The target is a DUF4890 domain-containing protein from Bacteroidota.

Target sequence: MKKLILLIAIIGFSLNGVAQKKSDFEKRAKRSSNAIADKMNLKKERKTFLYEAILDKQKQNLARLKDQELTEDQKSEIYAETSRMMNEKLSEKFTQNEIQTINSLIREQQSQKRKGY

Starting nanobody, numbered sequentially rather than by an antibody scheme: QVQLQESGGGLVQAGGSLRLSCAASGISVSTVDVAWYRQTPGKQRERIAIILPSGLTVYVDSVKGRFTISRDDAKNTMYLQMNSLIPEDTAVYYCNLLDLGSGDGPEFWGRGTQVTVSS

In silico complex, binder last:
């Protein structure tokens, strides 16, 4: 994952480890899953499952990184592990090709956000 | 109910080793985040080692290479092997379980065990 994506994630977590309210993560997960579901034409059940998987990843990252003095490499290990766990969960209702598409769309969302408009 | 019992603390000379244990009941150590924290008087508790359900371990720099976190799923017990101890390792050590399931994410703490490293 590129350094700019890590910087966006770091900005989302303040010096106290909680940069944003918990409801902000829920709103972000909902917007992300809605956009992906529209592009992949997902029905409600798989759309809800996707939302929950994205939210779980965000919660796990917050819990494991909050108030911790870790190096960038250590943070990257945790981000990679929660991504792997998200993909494992997604495999219950999605094919490997669909998971690759989901991850590509998430990366695209993060890149567009950095462009500011 | 979840119960955690630490053991293995004590007094040890610098350069020595100790192995801390934390026996758990009421929750499986294989399904949760397992961590060791330590605290010196007047300071906030710090997480020094964590092992995730997948087996991934992460250490703070001050203990990396000297301390090893592990778990024994059959005994439902987690461990902290502490080698090359220095006086700065003197603290109360706590085991911690964090269940990051889709629900409320409950957290559980042991009562703590004192480790004292003398020069």
């Amino acid at each position: 994952m590129k350094k700019l994506i890590l910087l966006i994630a770091i900005i989302g977590f303040s010096l106290n480890g909680v940069a944003q309210k918990k409801s902000d993560f829920e709103k972000r997960a909902k917007r992300s899953s809605n956009a992906i579901a529209d592009k992949m034409n997902l029905k409600k059940e798989r759309k809800t499952f996707l939302y929950e998987a994205i939210l779980d990843k965000q919660k796990q990252n917050l819990a494991r990184l909050k108030d911790q003095e870790l190096t960038e490499d250590q943070k990257s290990e945790i981000y990679a592990e929660t991504s792997r766990m998200m993909n494992e969960k997604l495999s219950e209702k999605f094919t490997q090709n669909e998971i690759q598409t989901i991850n590509s769309l998430i990366r695209e969302q993060q890149s567009q956000k950095r462009k500011g408009y | 109910q979840v119960q955690l019992q630490e053991s293995g603390g004590g007094l040890v000379q610098a350069g020595g080793s100790l192995r801390l244990s934390c026996a758990a009941s009421g929750i499986s150590v294989s399904t949760v985040d397992v961590a060791w924290y330590r605290q010196t008087p007047g300071k906030q508790r710090e997480r020094i080692a964590i092992i995730l359900p997948s087996g991934l371990t992460v250490y703070v720099d001050s203990v990396k290479g000297r301390f090893t976190i592990s778990r024994d799923d059959a005994k439902n017990t987690m461990y902290l092997q502490m080698n090359s101890l220095i006086p700065e390792d003197t603290a109360v050590y706590y085991c911690n379980l964090l269940d990051l399931g889709s629900g409320d994410g409950p957290e559980f703490w042991g009562r703590g065990t004192q480790v004292t490293v003398s020069s």

Every structure and every change in binding described here is a computed prediction, not a measurement.

Within the binder, the V58->L change decreases its predicted affinity for the target. V58, in CDR2, rests against Q74 and I78 on a target helix. Leucine keeps both contacts and also reaches target E77, so the contacts alone do not explain the loss. The longer side chain may simply fit less comfortably. The starting design remains the incumbent, the best so far.

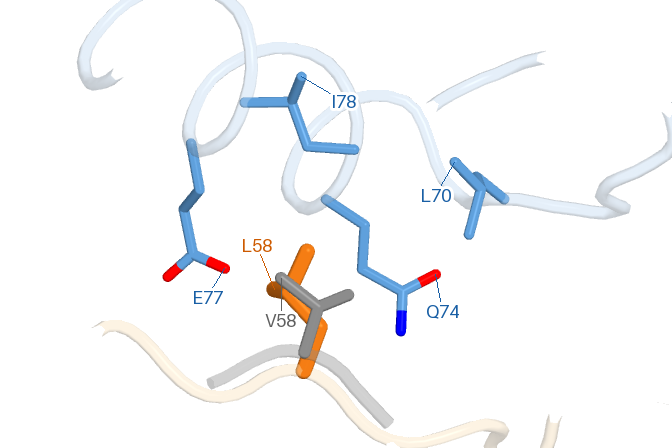
V58->L beside target L70, Q74, E77 and I78, with the old side chain in gray, the new one in orange and target residues in blue. Only one of the repeated predictions is pictured each time, with dashes for its possible hydrogen bonds; some don't hold up in repeat predictions, and the text doesn't count them.

After L56->R, the predicted affinity for the target is far lower. In the incumbent, this CDR2 leucine lies against target E81. The arginine variant has no reliable placement on the target, so there are no new contacts to explain the drop. The change is set aside.

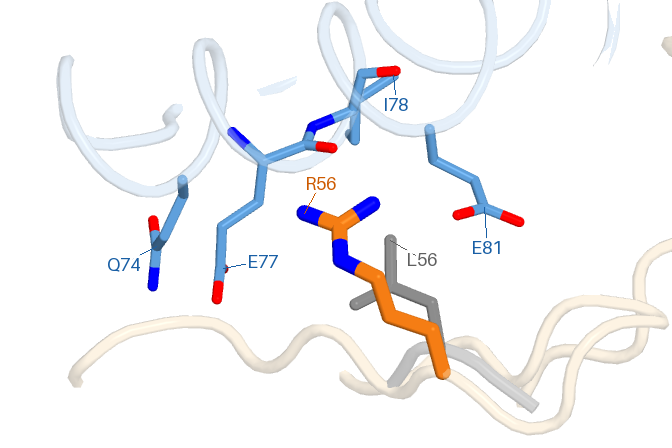
L56->R laid onto the earlier design's pose, with target Q74, E77, I78 and E81.

Relative to the incumbent, D33->G sharply reduces modelled binding. D33, in CDR1, sits against target R64 and forms a salt bridge with it. Glycine has no side chain to do either, and the binder no longer settles into a well-defined position. Losing the charge pair is a likely cause, and D33 stays.

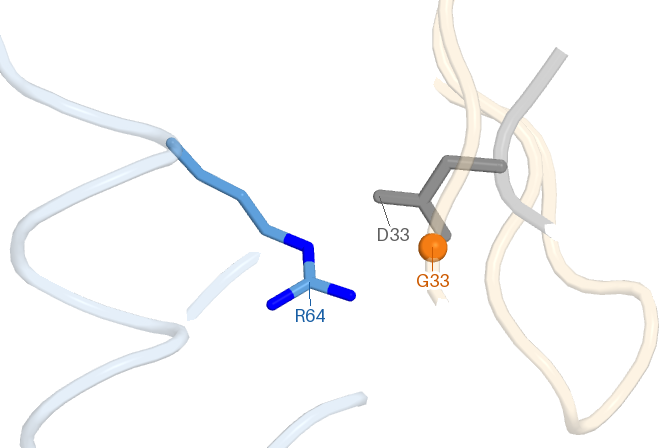
D33->G with target R64.

The predicted binding call for G101->R is a gain. Neither glycine nor arginine at this CDR3 position makes a lasting contact with the target, so any explanation is indirect. Arginine may bias the shape of the loop, or its positive charge may help at a distance. This design becomes the incumbent, and R101 is carried forward.

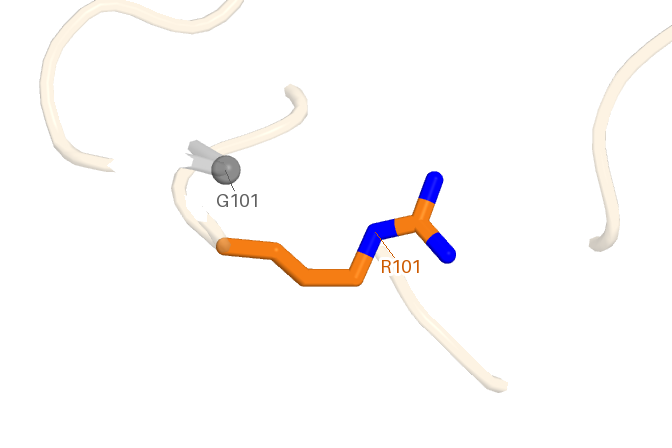
G101->R, with no target residue close enough to be drawn.

Against the incumbent, D33->E is predicted to leave the nanobody a far poorer binder. Glutamate keeps the negative charge that pairs with target R64, yet no dependable complex emerges. Charge alone is apparently not enough, and the extra methylene may put the carboxylate in the wrong place. The aspartate is retained.

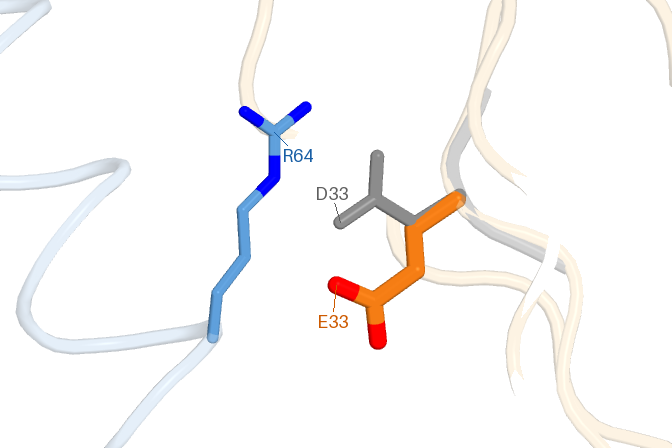
D33->E laid onto the earlier design's pose, with target R64.

The D33->S variant is expected to be a much weaker binder than the incumbent and is dropped. Serine is small and polar but cannot form the salt bridge to target R64, and the binding mode again becomes uncertain. Together with glycine and glutamate, it suggests that this position needs both the charge and the length of aspartate.

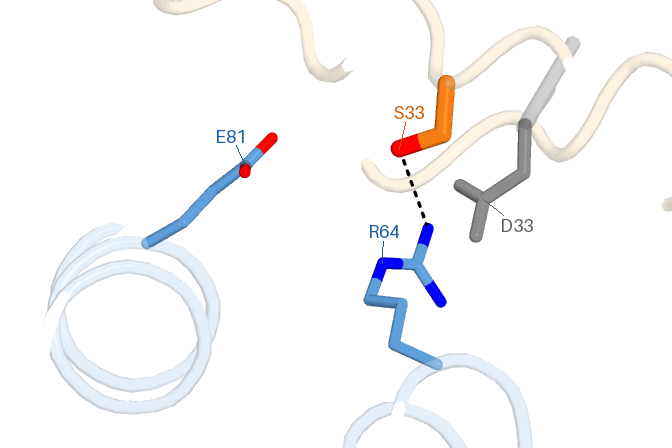
D33->S with target R64 and E81.

The L52->N change greatly decreases the binder's computed affinity. L52, in CDR2, nestles against target R64 and E81, whose side chains offer nonpolar stems beneath their charged tips. With asparagine, the binder cannot be placed with any assurance. A polar amide is probably a poor substitute against those stems, even at a similar size. L52 stays.

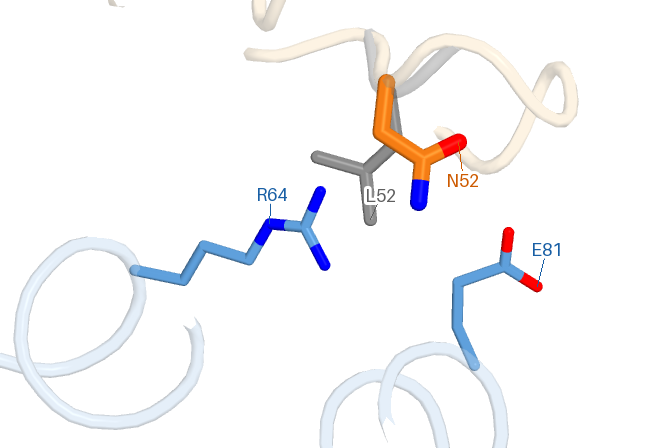
L52->N laid onto the earlier design's pose, with target R64 and E81.

After L100->G, the modelled affinity is lower. L100, in CDR3, lies across target Q60, A63 and R64, while its backbone hydrogen-bonds to Q60. Glycine preserves the hydrogen bond but gives up all of that packing, which suggests that the leucine side chain contributes in its own right. The incumbent stands.

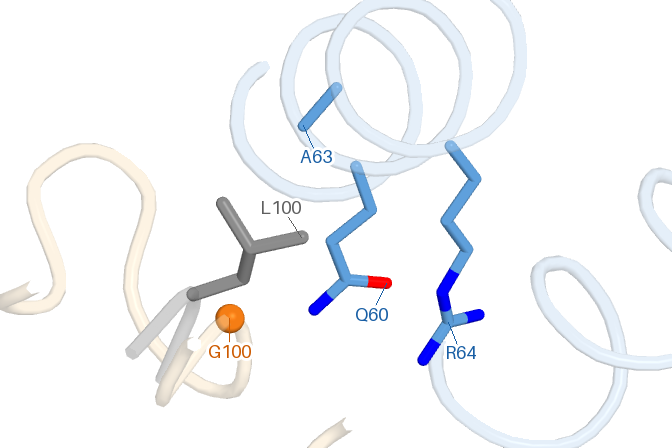
L100->G with target Q60, A63 and R64.

What D104->S does to predicted binding is essentially nothing. D104, in CDR3, forms a salt bridge with target K22 and leans on target K59, whereas serine only grazes K59. This charge pair appears dispensable, perhaps because water solvates flexible lysines about as well as the aspartate does. With no gain, the change is not adopted.

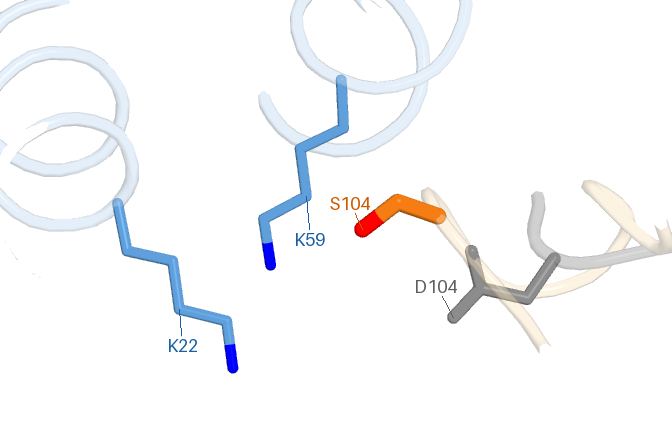
D104->S with target K22 and K59.

The computed binding call for L100->Y is a loss. Tyrosine still touches target Q60, but loses the backbone hydrogen bond to it and the packing against target A63 and R64. The ring seems too bulky to sit where leucine does. As glycine also fares worse, a medium aliphatic side chain looks the best fit, and L100 is kept.

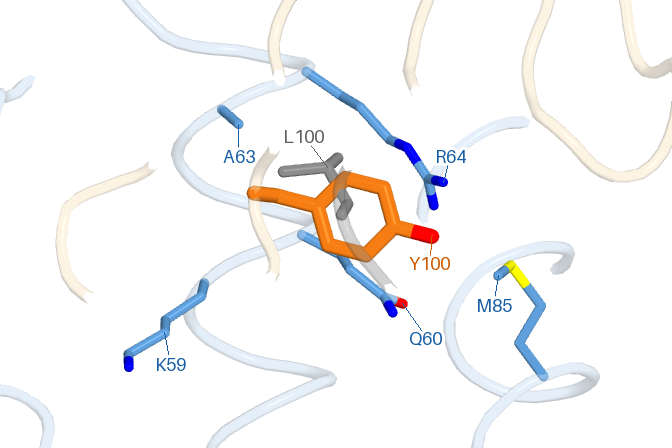
L100->Y with target K59, Q60, A63, R64 and M85.

Against the incumbent, L98->V is predicted to leave binding about unchanged. L98, in CDR3, only brushes target A63, and the shorter valine has no persistent contact. The hydrogen bond from the binder's Y59 backbone to target Q74 also disappears, at no evident net cost. Position 98 appears peripheral, and the incumbent keeps its leucine.

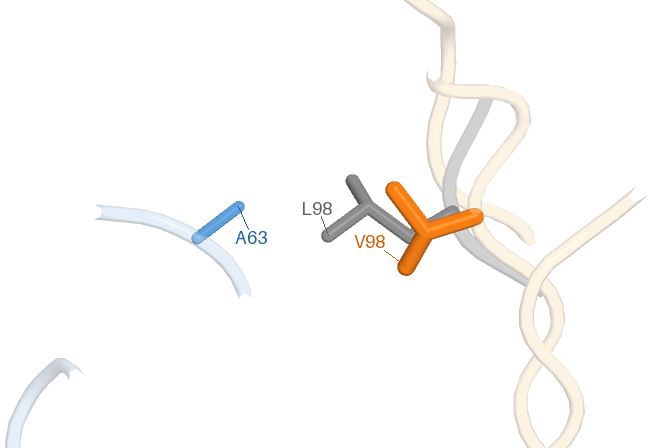
L98->V with target A63.

The S54->Y variant is modelled as a far weaker binder than the incumbent. S54, in CDR2, hydrogen-bonds to target E81, and with tyrosine no convincing bound arrangement is found. Tyrosine also has a hydroxyl, but at the far end of a large ring, so it probably cannot reproduce the bond and may crowd the target helix. S54 stays.

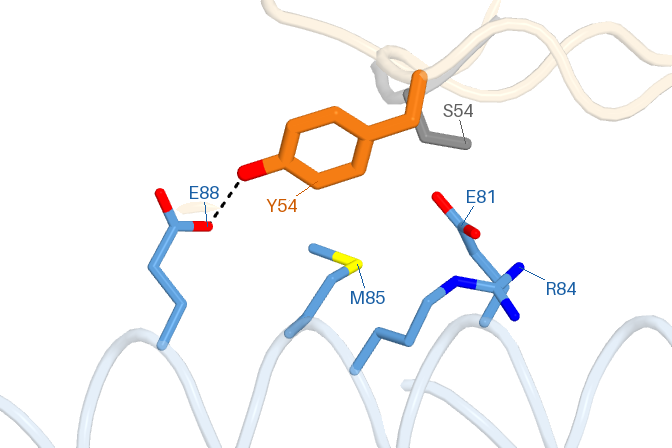
S54->Y with target E81, R84, M85 and E88.

Within the binder, the R101->D change steeply decreases predicted affinity. Neither residue holds a consistent contact with the target, but the neighboring binder residue L100 loses its packing against target R64. At position 101, arginine does better than glycine and aspartate far worse than arginine, which fits an effect of charge. CDR3 already carries D99, D104 and E107, so another acid may disturb the loop where a base steadies it. R101 is retained.

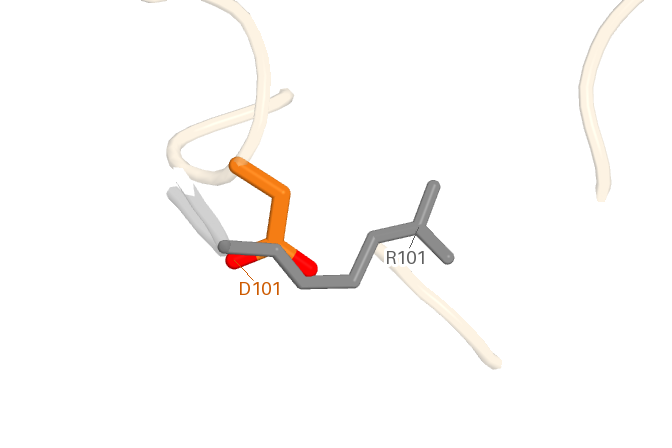
R101->D, with no target residue near enough to be shown.

After L52->E, the expected affinity is far lower. The leucine's contacts with target R64 and E81 give way to a complex too uncertain to interpret. Glutamate could in principle pair with R64, but it would also bring a negative charge close to E81. Taken with asparagine, the simplest inference is that this spot needs nonpolar packing. The incumbent is unchanged.

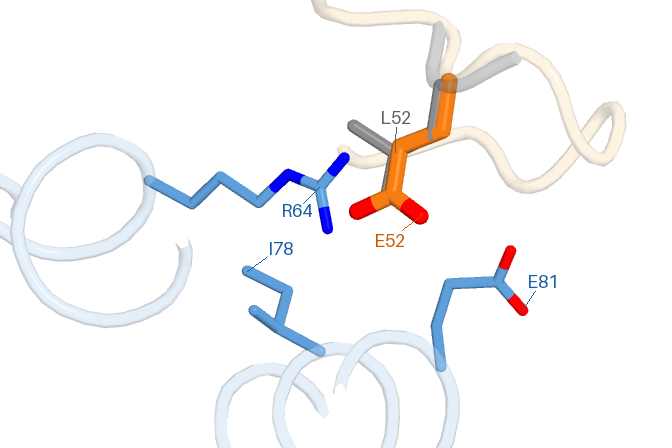
L52->E laid onto the earlier design's pose, with target R64, I78 and E81.

Relative to the incumbent, S54->F greatly reduces computed binding. The hydrogen bond to target E81 is gone and the binder docks differently, with the phenylalanine against target K39, M40 and T101. These contacts belong to another binding mode and do not add to the existing one. As with tyrosine, the original site seems unable to accommodate a ring, and serine is kept.

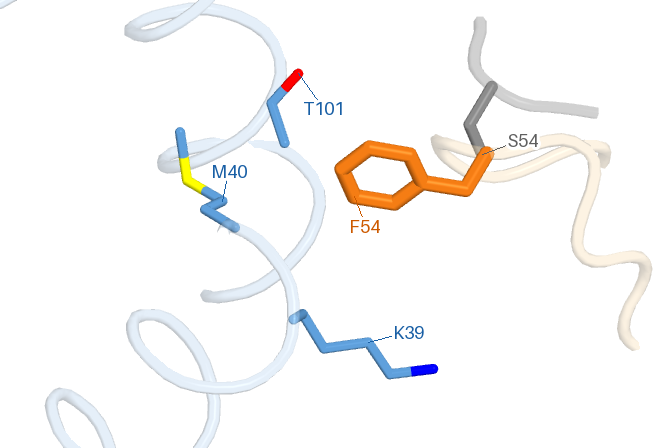
S54->F with the old binder laid onto the new pose, showing target K39, M40 and T101.

The predicted binding call for L56->R, now made on the incumbent carrying R101, is a large gain. Leucine lies against target E77 and E81, while arginine forms a salt bridge with E77 and runs alongside target A80 and E81. A long side chain with a positive tip plausibly suits this acidic stretch of helix. Elsewhere, binder S54 gains a backbone hydrogen bond to target E81 and contact with target R84, and binder framework residue D61 gains a hydrogen bond to target Q74. Binder V58 loses its contact with target I78.

The same change fares far worse on the starting design, and the two backgrounds differ only at position 101. Its predicted benefit therefore depends on G101->R, although the contacts do not show why. This design becomes the incumbent.

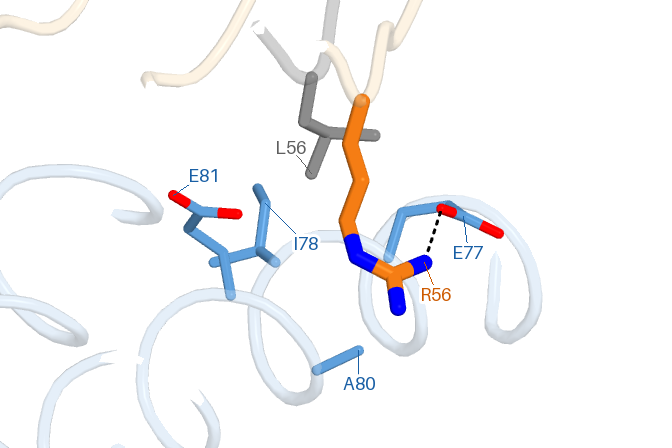
L56->R with target E77, I78, A80 and E81.

The best design overall is L56->R/G101->R, which has a confidently modelled interface and is predicted to bind far better than the start.

Its sequence: QVQLQESGGGLVQAGGSLRLSCAASGISVSTVDVAWYRQTPGKQRERIAIILPSGRTVYVDSVKGRFTISRDDAKNTMYLQMNSLIPEDTAVYYCNLLDLRSGDGPEFWGRGTQVTVSS

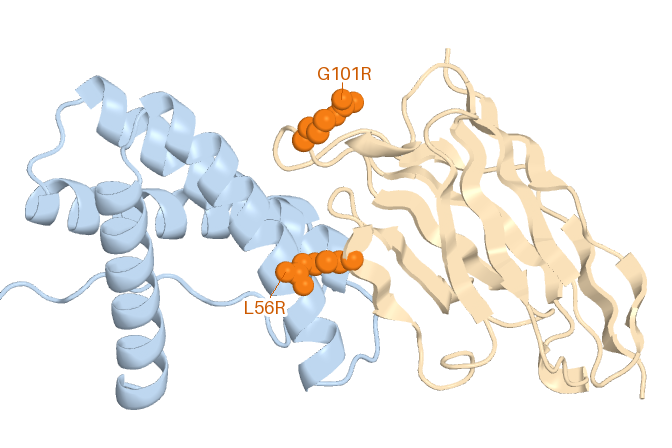
The whole final complex, with the target in pale blue, the binder in pale orange and the side chains from L56->R/G101->R as orange spheres.

The predictions favor a binder that engages two helical stretches of this target, one around Q60 to R64 and the other from Q74 to R84. On the first, they favor aspartate at binder position 33 to pair with target R64, and leucine at 100 to cover target Q60, A63 and R64. A nonpolar leucine at 52 links the two stretches by touching target R64 and E81. On the second, they favor a small hydrogen-bonding serine at 54 facing target E81, a compact valine at 58, and arginine at 56 to pair with target E77. That arginine is favored only alongside arginine at 101, which helps without any stable contact of its own. Binder R47, Y59, D61 and G103 add hydrogen bonds, but none of those positions is varied here.

The changes the predictions disfavor are shortening or lengthening binder D33, polar or acidic residues at 52, aromatic rings at 54, leucine at 58, glycine or tyrosine at 100, and aspartate at 101. Positions 98 and 104 look more forgiving, though each is probed with only one substitution, and before R56 is in place.